# Fitting a minibinder to ribonuclease HI

How does a small helical protein cover a greasy surface while accommodating the charges around it? That is the problem posed by this site on ribonuclease HI from Cyanobacteriota, where helical leucines and valines lie beside arginines, aspartates and a polar loop.

Target sequence: MADSITSSTDLGHQALSETLSGDSRVNELRNLVESLHIADEIAAKSYLVSSSELAALIDINPSAVTSRGDHWVWRNWVVSRVRREGNQILWQLERVD

Starting binder, 63 residues: SNEDYLRELRAIARGIADEIDYVRAAIVADGDPGSPRGIELAGTLAELKSMHDFVAYLIRLLQ

Co-folded model of the target and the binder:
């Protein structure tokens, strides 16, 4: 999202060359590891997540979440459609192992 | 597949290890661990080590 970098035009704080290359690399690595942590916790605690929340976790468009079907594998989790609540579809993650 | 995921995790672990090496070199080049930059580099190093430990744990689960 252009503005998760907050009030910056400065959205590009991570894209700006004024930051160290290492800081940008660390941020990328942190984001990757955080997504693994979040997925692990969602599965462990049986949280349900909306299509948009799931899309953000996996870094794909929400339409791609629903177009993959009701059950599909992402990394070492099975993603399953559980039910609709109002205008949202709720999904669960379960470890394949 | 587990083999594909394991390959991905190992690539992430390698990327973290490379960044740890880079930060360690930066600490040596800075030469002043008490400075604001030295403290920042130490914090970054600690974070990278924690990330590496978690990825190593995930790899161990799949082996």
């Amino acid at each position: 999202m252009a503005d998760s970098i907050t009030s910056s035009t400065d959205l590009g704080h991570q894209a700006l060359s004024e930051t160290l290359s290492g800081d940008s690399r660390v941020n990328e690595l942190r984001n990757l590891v955080e997504s693994l942590h979040i997925a692990d916790e969602i599965a462990a605690k049986s949280y349900l997540v909306s299509s948009s929340e799931l899309a953000a976790l996996i870094d794909i468009n929400p339409s791609a979440v629903t177009s993959r079907g009701d059950h599909w594998v992402w990394r070492n989790w099975v993603v399953s459609r559980v039910r609709r609540e109002g205008n949202q579809i709720l999904w669960q993650l379960e470890r394949v192992d | 597949s587990n083999e594909d995921y394991l390959r991905e995790l190992r690539a992430i672990a390698r990327g973290i290890a490379d960044e740890i090496d880079y930060v360690r070199a930066a600490i040596v080049a800075d030469g002043d661990p008490g400075s604001p930059r030295g403290i920042e580099l130490a914090g970054t190093l600690a974070e990278l080590k924690s990330m590496h430990d978690f990825v190593a744990y995930l790899i161990r689960l799949l082996q």

The binder meets the site with helices 1 and 2. At the start, its I16, L48, M51, F54 and L58 cover the nonpolar strip formed by target V26, L29, V33 and L36. Binder E8 and E47 form salt bridges with target R75 and R30, respectively.

Every structure here is a computed model, and every binding outcome is a prediction drawn from such models, not a measurement. Each round makes one or two swaps in the parent sequence, the best design so far, and only an improvement replaces it.

## Round 1

Problem: What do E8I and L58R do to binding?

Solution: They are predicted to weaken it, and the parent sequence stays. On helix 1, I8 loses the salt bridge to target R75. On helix 2, R58 still touches target L36 and adds W77, a hydrogen bond to N76 and a salt bridge to D40, but sits near the target's positive R95. Repulsion or the lost bridge may outweigh those gains.

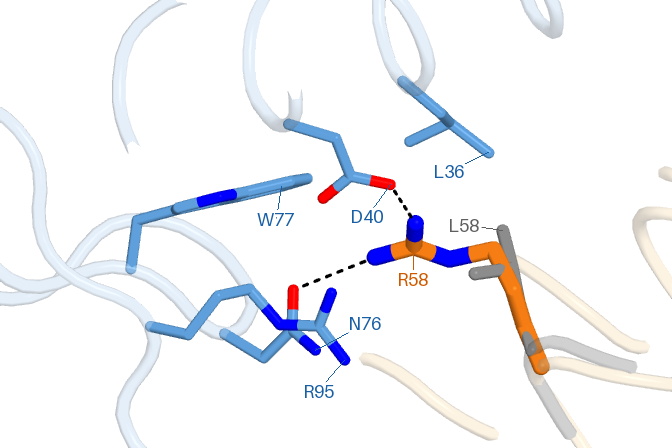
L58R near target L36, D40, N76, W77 and R95, with the old side chain gray, the new one orange and target residues blue. These views use one predicted model apiece and draw its polar contacts as dashes; the discussion ignores those that don't recur across predictions.

## Round 2

Problem: After I16W, how well does this binder bind?

Solution: Probably far less well, the prediction says, so the swap is dropped. I16 on helix 1 rests against target L29, whereas the tryptophan variant cannot be placed reliably. Its double ring may be too bulky, but there are no dependable contacts to confirm that.

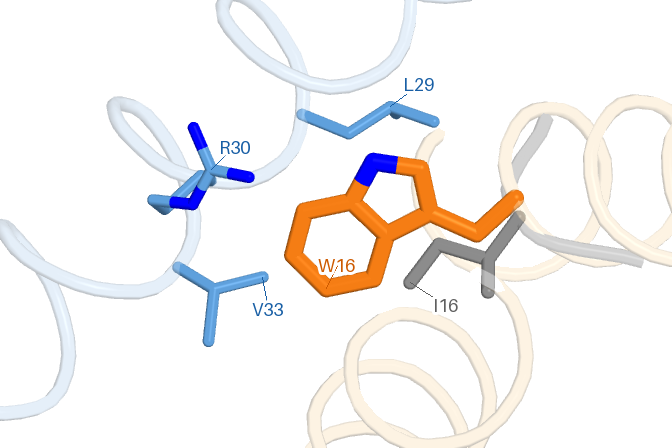
I16W laid onto the earlier pose, beside target L29, R30 and V33.

## Round 3

Problem: At a best estimate, does L61Q strengthen, weaken or preserve binding?

Solution: It strengthens binding, by this prediction, and joins the parent sequence. Near the end of helix 2, leucine only grazes target R95 and D97, while glutamine hydrogen-bonds to R95. An amide plausibly suits this charged edge better. Elsewhere, binder E19 gains a salt bridge to target R25, though some nonpolar packing is lost.

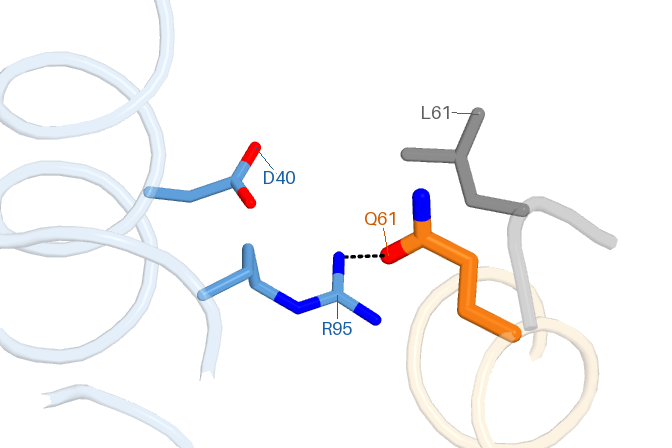
L61Q beside target D40 and R95.

## Round 4

Problem: What effect do E8R and F54Y have on binding?

Solution: Nothing notable; predicted binding holds steady, and neither is kept. R8 gives up the salt bridge to target R75. Y54 on helix 2 retains target L36 and H37, adds V33, and hydrogen-bonds to D40 and the L36 backbone. Binder Q61 loses its bond to target R95. Gains and losses may cancel.

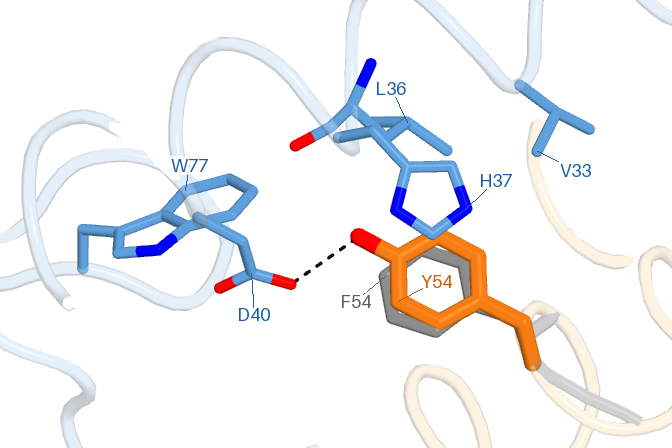
F54Y among target V33, L36, H37, D40 and W77.

## Round 5

Problem: How well does the binder hold on after A11G and L58V?

Solution: Much less well, as modelled, so both are discarded. Binder position 11 has no lasting target contact either way, but glycine may destabilize helix 1. The shorter V58 loses leucine's contact with target L36, and binder Q61 lets go of target R95. Either swap could be responsible.

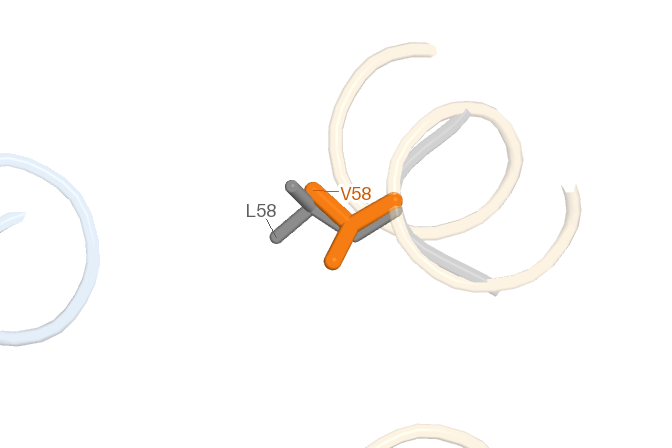
L58V, with no target residue close enough to be drawn.

## Round 6

Problem: Would you expect M51Y to strengthen, weaken or preserve binding?

Solution: It weakens predicted binding, so M51 stays. From helix 2, methionine lies across target L29, R30 and V33. Tyrosine hydrogen-bonds to target R30 but loses L29, and binder Q61 loses its bond to target R95. A flexible chain seems to fit this patch better than a rigid ring.

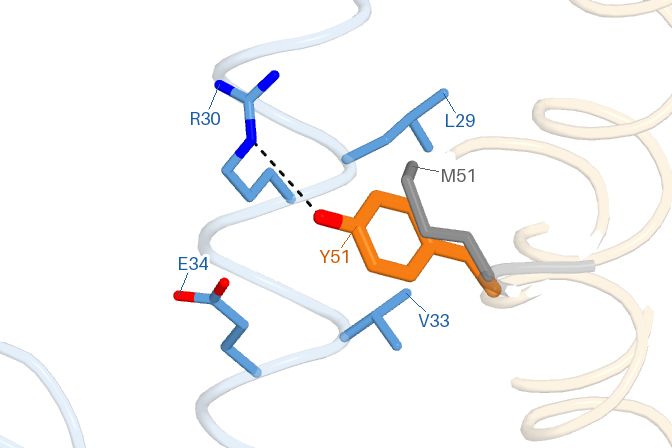
M51Y beside target L29, R30, V33 and E34.

## Round 7

Problem: What do L9Y and I16F do to binding?

Solution: They greatly strengthen predicted binding, and both enter the parent sequence. On helix 1, L9 only brushes target L36, whereas Y9 lies against R75 and hydrogen-bonds to N76 in the target's loop. F16 keeps target L29 and extends to V33. The binder shifts, bringing its I12 onto target L29 and its L58 backbone into a hydrogen bond with target N76, while Q61 leaves target R95. Both rings may fill unused space, but their contributions cannot be separated here.

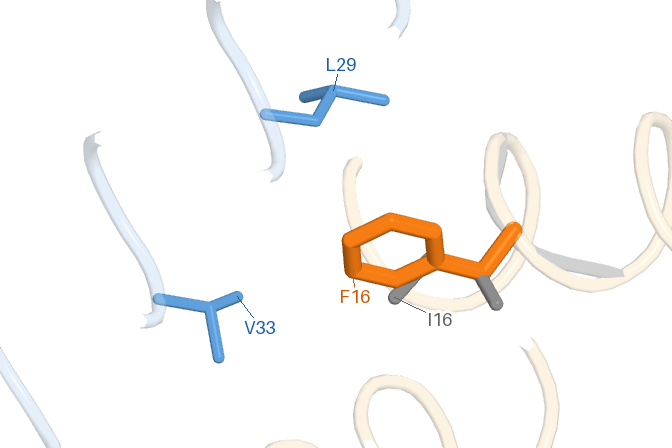
I16F beside target L29 and V33.

## Round 8

Problem: After Y5T, how well does the binder bind?

Solution: Probably less well, according to the prediction, so Y5 remains. Early in helix 1, tyrosine leans on target R75 and hydrogen-bonds to its backbone. Threonine keeps the packing without the bond, and the pose shifts. Its short, branched side chain may reach poorly or suit the helix less well.

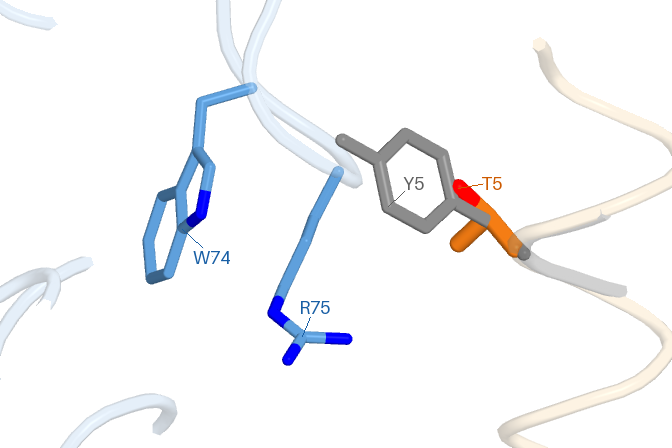
Y5T beside target W74 and R75.

## Round 9

Problem: At a best estimate, do D18L and L62N strengthen, weaken or preserve binding?

Solution: They weaken it, by this computed estimate, and are set aside. Binder position 18 makes no sustained target contact before or after. At the tip of helix 2, L62 rests on target N76, which N62 only skims. The pose moves, and binder Q61 loses the hydrogen bond it now makes to target N76. Leucine may help seat this end, though an exposed L18 could also carry a cost.

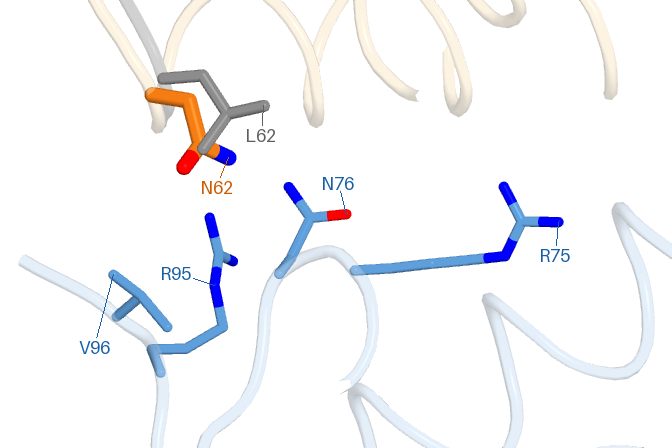
L62N near target R75, N76, R95 and V96.

## Round 10

Problem: What happens to binding with E19F and L58S?

Solution: It is predicted to weaken, leaving the parent sequence unchanged. F19 on helix 1 touches target V26, as glutamate does. S58 keeps the backbone hydrogen bond to target N76 but loses leucine's packing against target L36, N76 and W77. That loss is the likelier cause, although neither swap is tested alone.

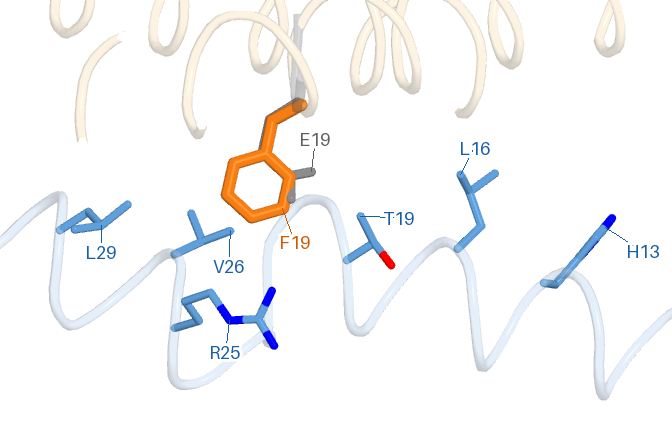
E19F near target R25, V26 and L29.

## Round 11

Problem: With Y57R and Q61L, how well does the binder bind?

Solution: Probably less well, as modelled, and neither is adopted. On helix 2, R57 trades tyrosine's hydrogen bond to target R95 for a salt bridge to target D40, placing positive charge near R95. L61 rests on target R95, giving up glutamine's bond to target N76 and contact with D97. Repulsion and lost hydrogen bonds may both contribute.

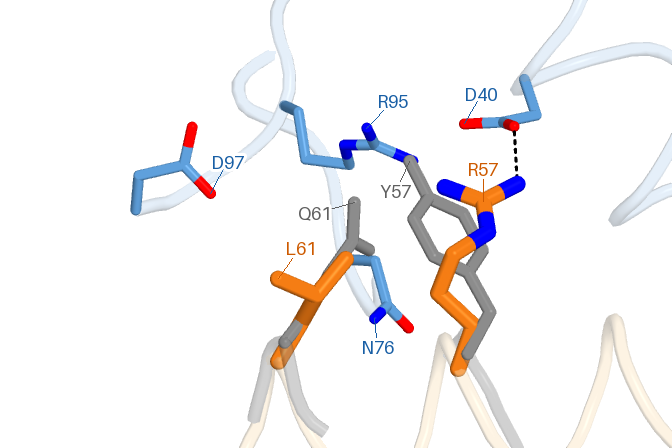
Y57R and Q61L beside target D40, N76, R95 and D97.

## Round 12

Problem: Would you expect R37E and Q61L to strengthen, weaken or preserve binding?

Solution: The prediction is weaker binding, so the parent sequence stands. Binder position 37, on helix 2, has no stable target contact with either charge. L61 again exchanges target N76 and D97 for packing on R95. Round 3 makes the loss of glutamine a reasonable suspect, but the charge reversal could act indirectly.

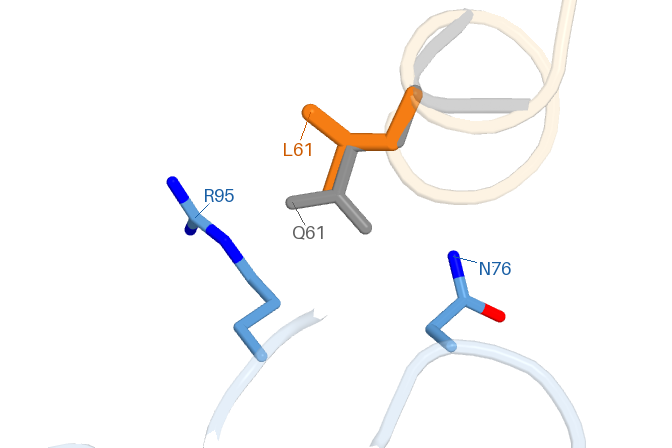
Q61L beside target N76 and R95.

## Round 13

Problem: What do I12T and Q61L do to binding?

Solution: Little; computed binding stays about level, and the pair is not carried forward. L61 makes the same exchange as before, while T12 on helix 1 touches target L29 just as isoleucine does. Binder Y9 gains target L36. Threonine may offset a cost at position 61, though its own contacts do not show how.

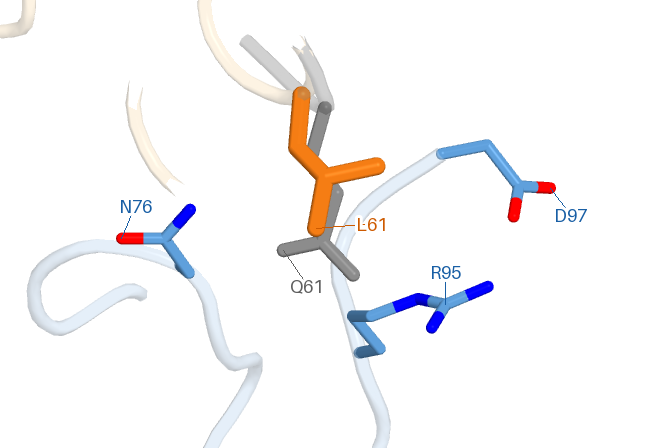
Q61L beside target N76, R95 and D97.

## Round 14

Problem: After Y5Q, how well does the binder bind?

Solution: Probably about as well as before, by prediction, so the parent sequence keeps Y5. Like threonine in round 8, glutamine contacts target R75 without the backbone hydrogen bond. That bond therefore looks dispensable, and glutamine's greater reach or helix preference may explain why it fares better than threonine.

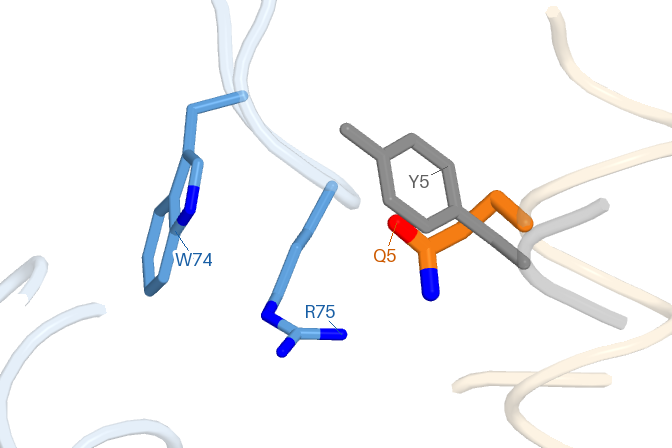
Y5Q beside target W74 and R75.

## Round 15

Problem: At a best estimate, do Y9L and Y22R strengthen, weaken or preserve binding?

Solution: They sharply weaken predicted binding and are dropped. L9 loses tyrosine's packing on target R75 and hydrogen bond to N76. Farther along helix 1, Y22 lies against target H13 and L16, whereas R22 scarcely reaches target G22. The pose also shifts. The result fits an important role for Y9, but two rings are removed at once.

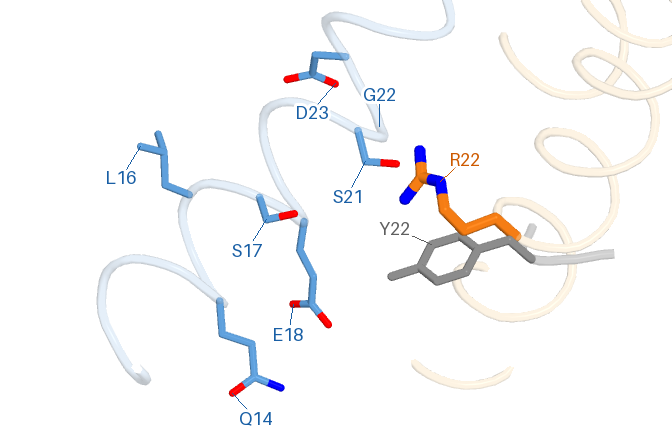
Y22R near target L16, S21, G22 and D23.

## Round 16

Problem: What effect do Y22F and E47Q have on binding?

Solution: No notable change is predicted, and the parent sequence stays. As the pose shifts, F22 loses target H13 and L16, and Q47 on helix 2 loses its packing and salt bridge with target R30. These contacts appear expendable, which points toward Y9 as the larger loss in round 15.

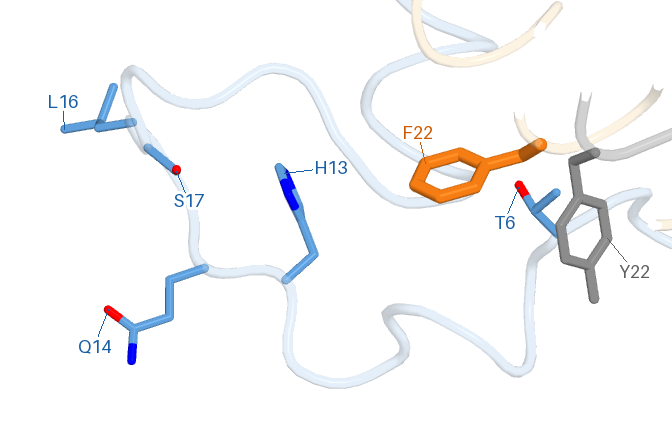
Y22F near target H13, Q14, L16 and S17.

## Round 17

Problem: How well does the binder hold on after E19I and L58T?

Solution: Far less well, as modelled, so neither is kept. The pose shifts, and binder position 19 moves from target V26 to L20. T58 retains the backbone bond to target N76 but loses the packing against target L36, N76 and W77. As with valine and serine, a short side chain may leave this spot underfilled, though I19 could share the blame.

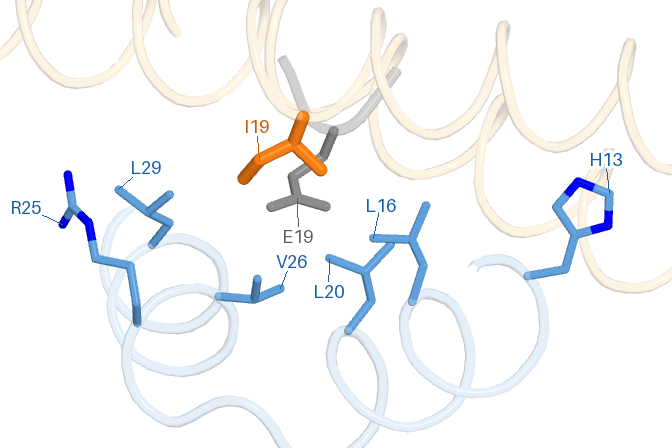
E19I near target L20, R25, V26 and L29.

## Round 18

Problem: Would you expect I12T and G15A to strengthen, weaken or preserve binding?

Solution: They strengthen it, by this prediction, and both join the parent sequence. T12 keeps contact with target L29, which A15 lightly touches where glycine has no steady contact. Binder Y9 gains target L36, as it also does in several unimproved variants. The contacts explain little; alanine may stabilize helix 1, and round 13 suggests threonine could help too.

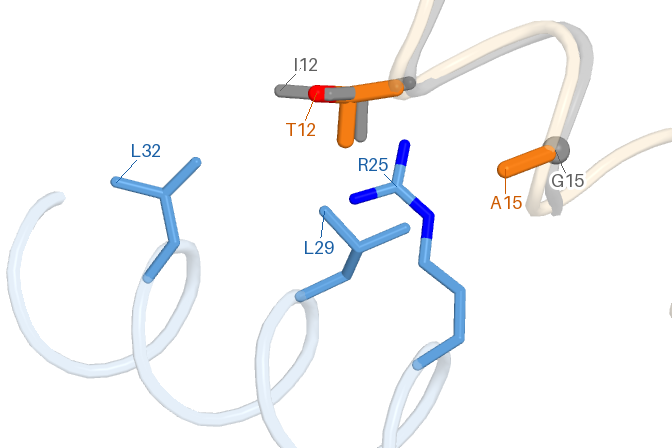
I12T and G15A beside target R25, L29 and L32.

## What this target wants

The best design overall carries L9Y, I12T, G15A, I16F and L61Q, and is predicted to bind far better than the start, with a confidently modelled interface.

Final sequence: SNEDYLREYRATARAFADEIDYVRAAIVADGDPGSPRGIELAGTLAELKSMHDFVAYLIRQLQ

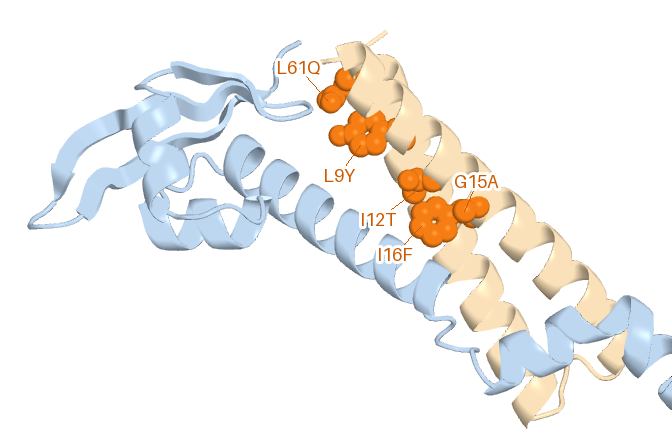
The final complex, with the target pale blue, the binder pale orange and side chains that differ from the start as orange spheres.

Along the target's helical strip, the predictions favor well-fitted nonpolar side chains: binder F16 against target L29 and V33, flexible M51 against target R30 and V33, and an aromatic ring at binder position 54 over target L36 and H37. Binder L58 spans target L36, N76 and W77. Every variant replacing it fares worse, although each carries a second swap.

At the target's R75 and N76 loop, they favor packing combined with neutral hydrogen bonding, supplied by binder Y9 and Q61 with L62 alongside. Binder E8 provides a complementary charge, and position 5 accepts tyrosine or glutamine. Within helix 1, T12 and A15 are favored as a pair, while the contacts of binder Y22 and E47 seem less important.

The predictions disfavor tryptophan at binder position 16, tyrosine at 51, threonine at 5 and leucine at 61. More tentatively, paired swaps argue against short side chains at 58, glycine within helix 1 and arginine near target R95.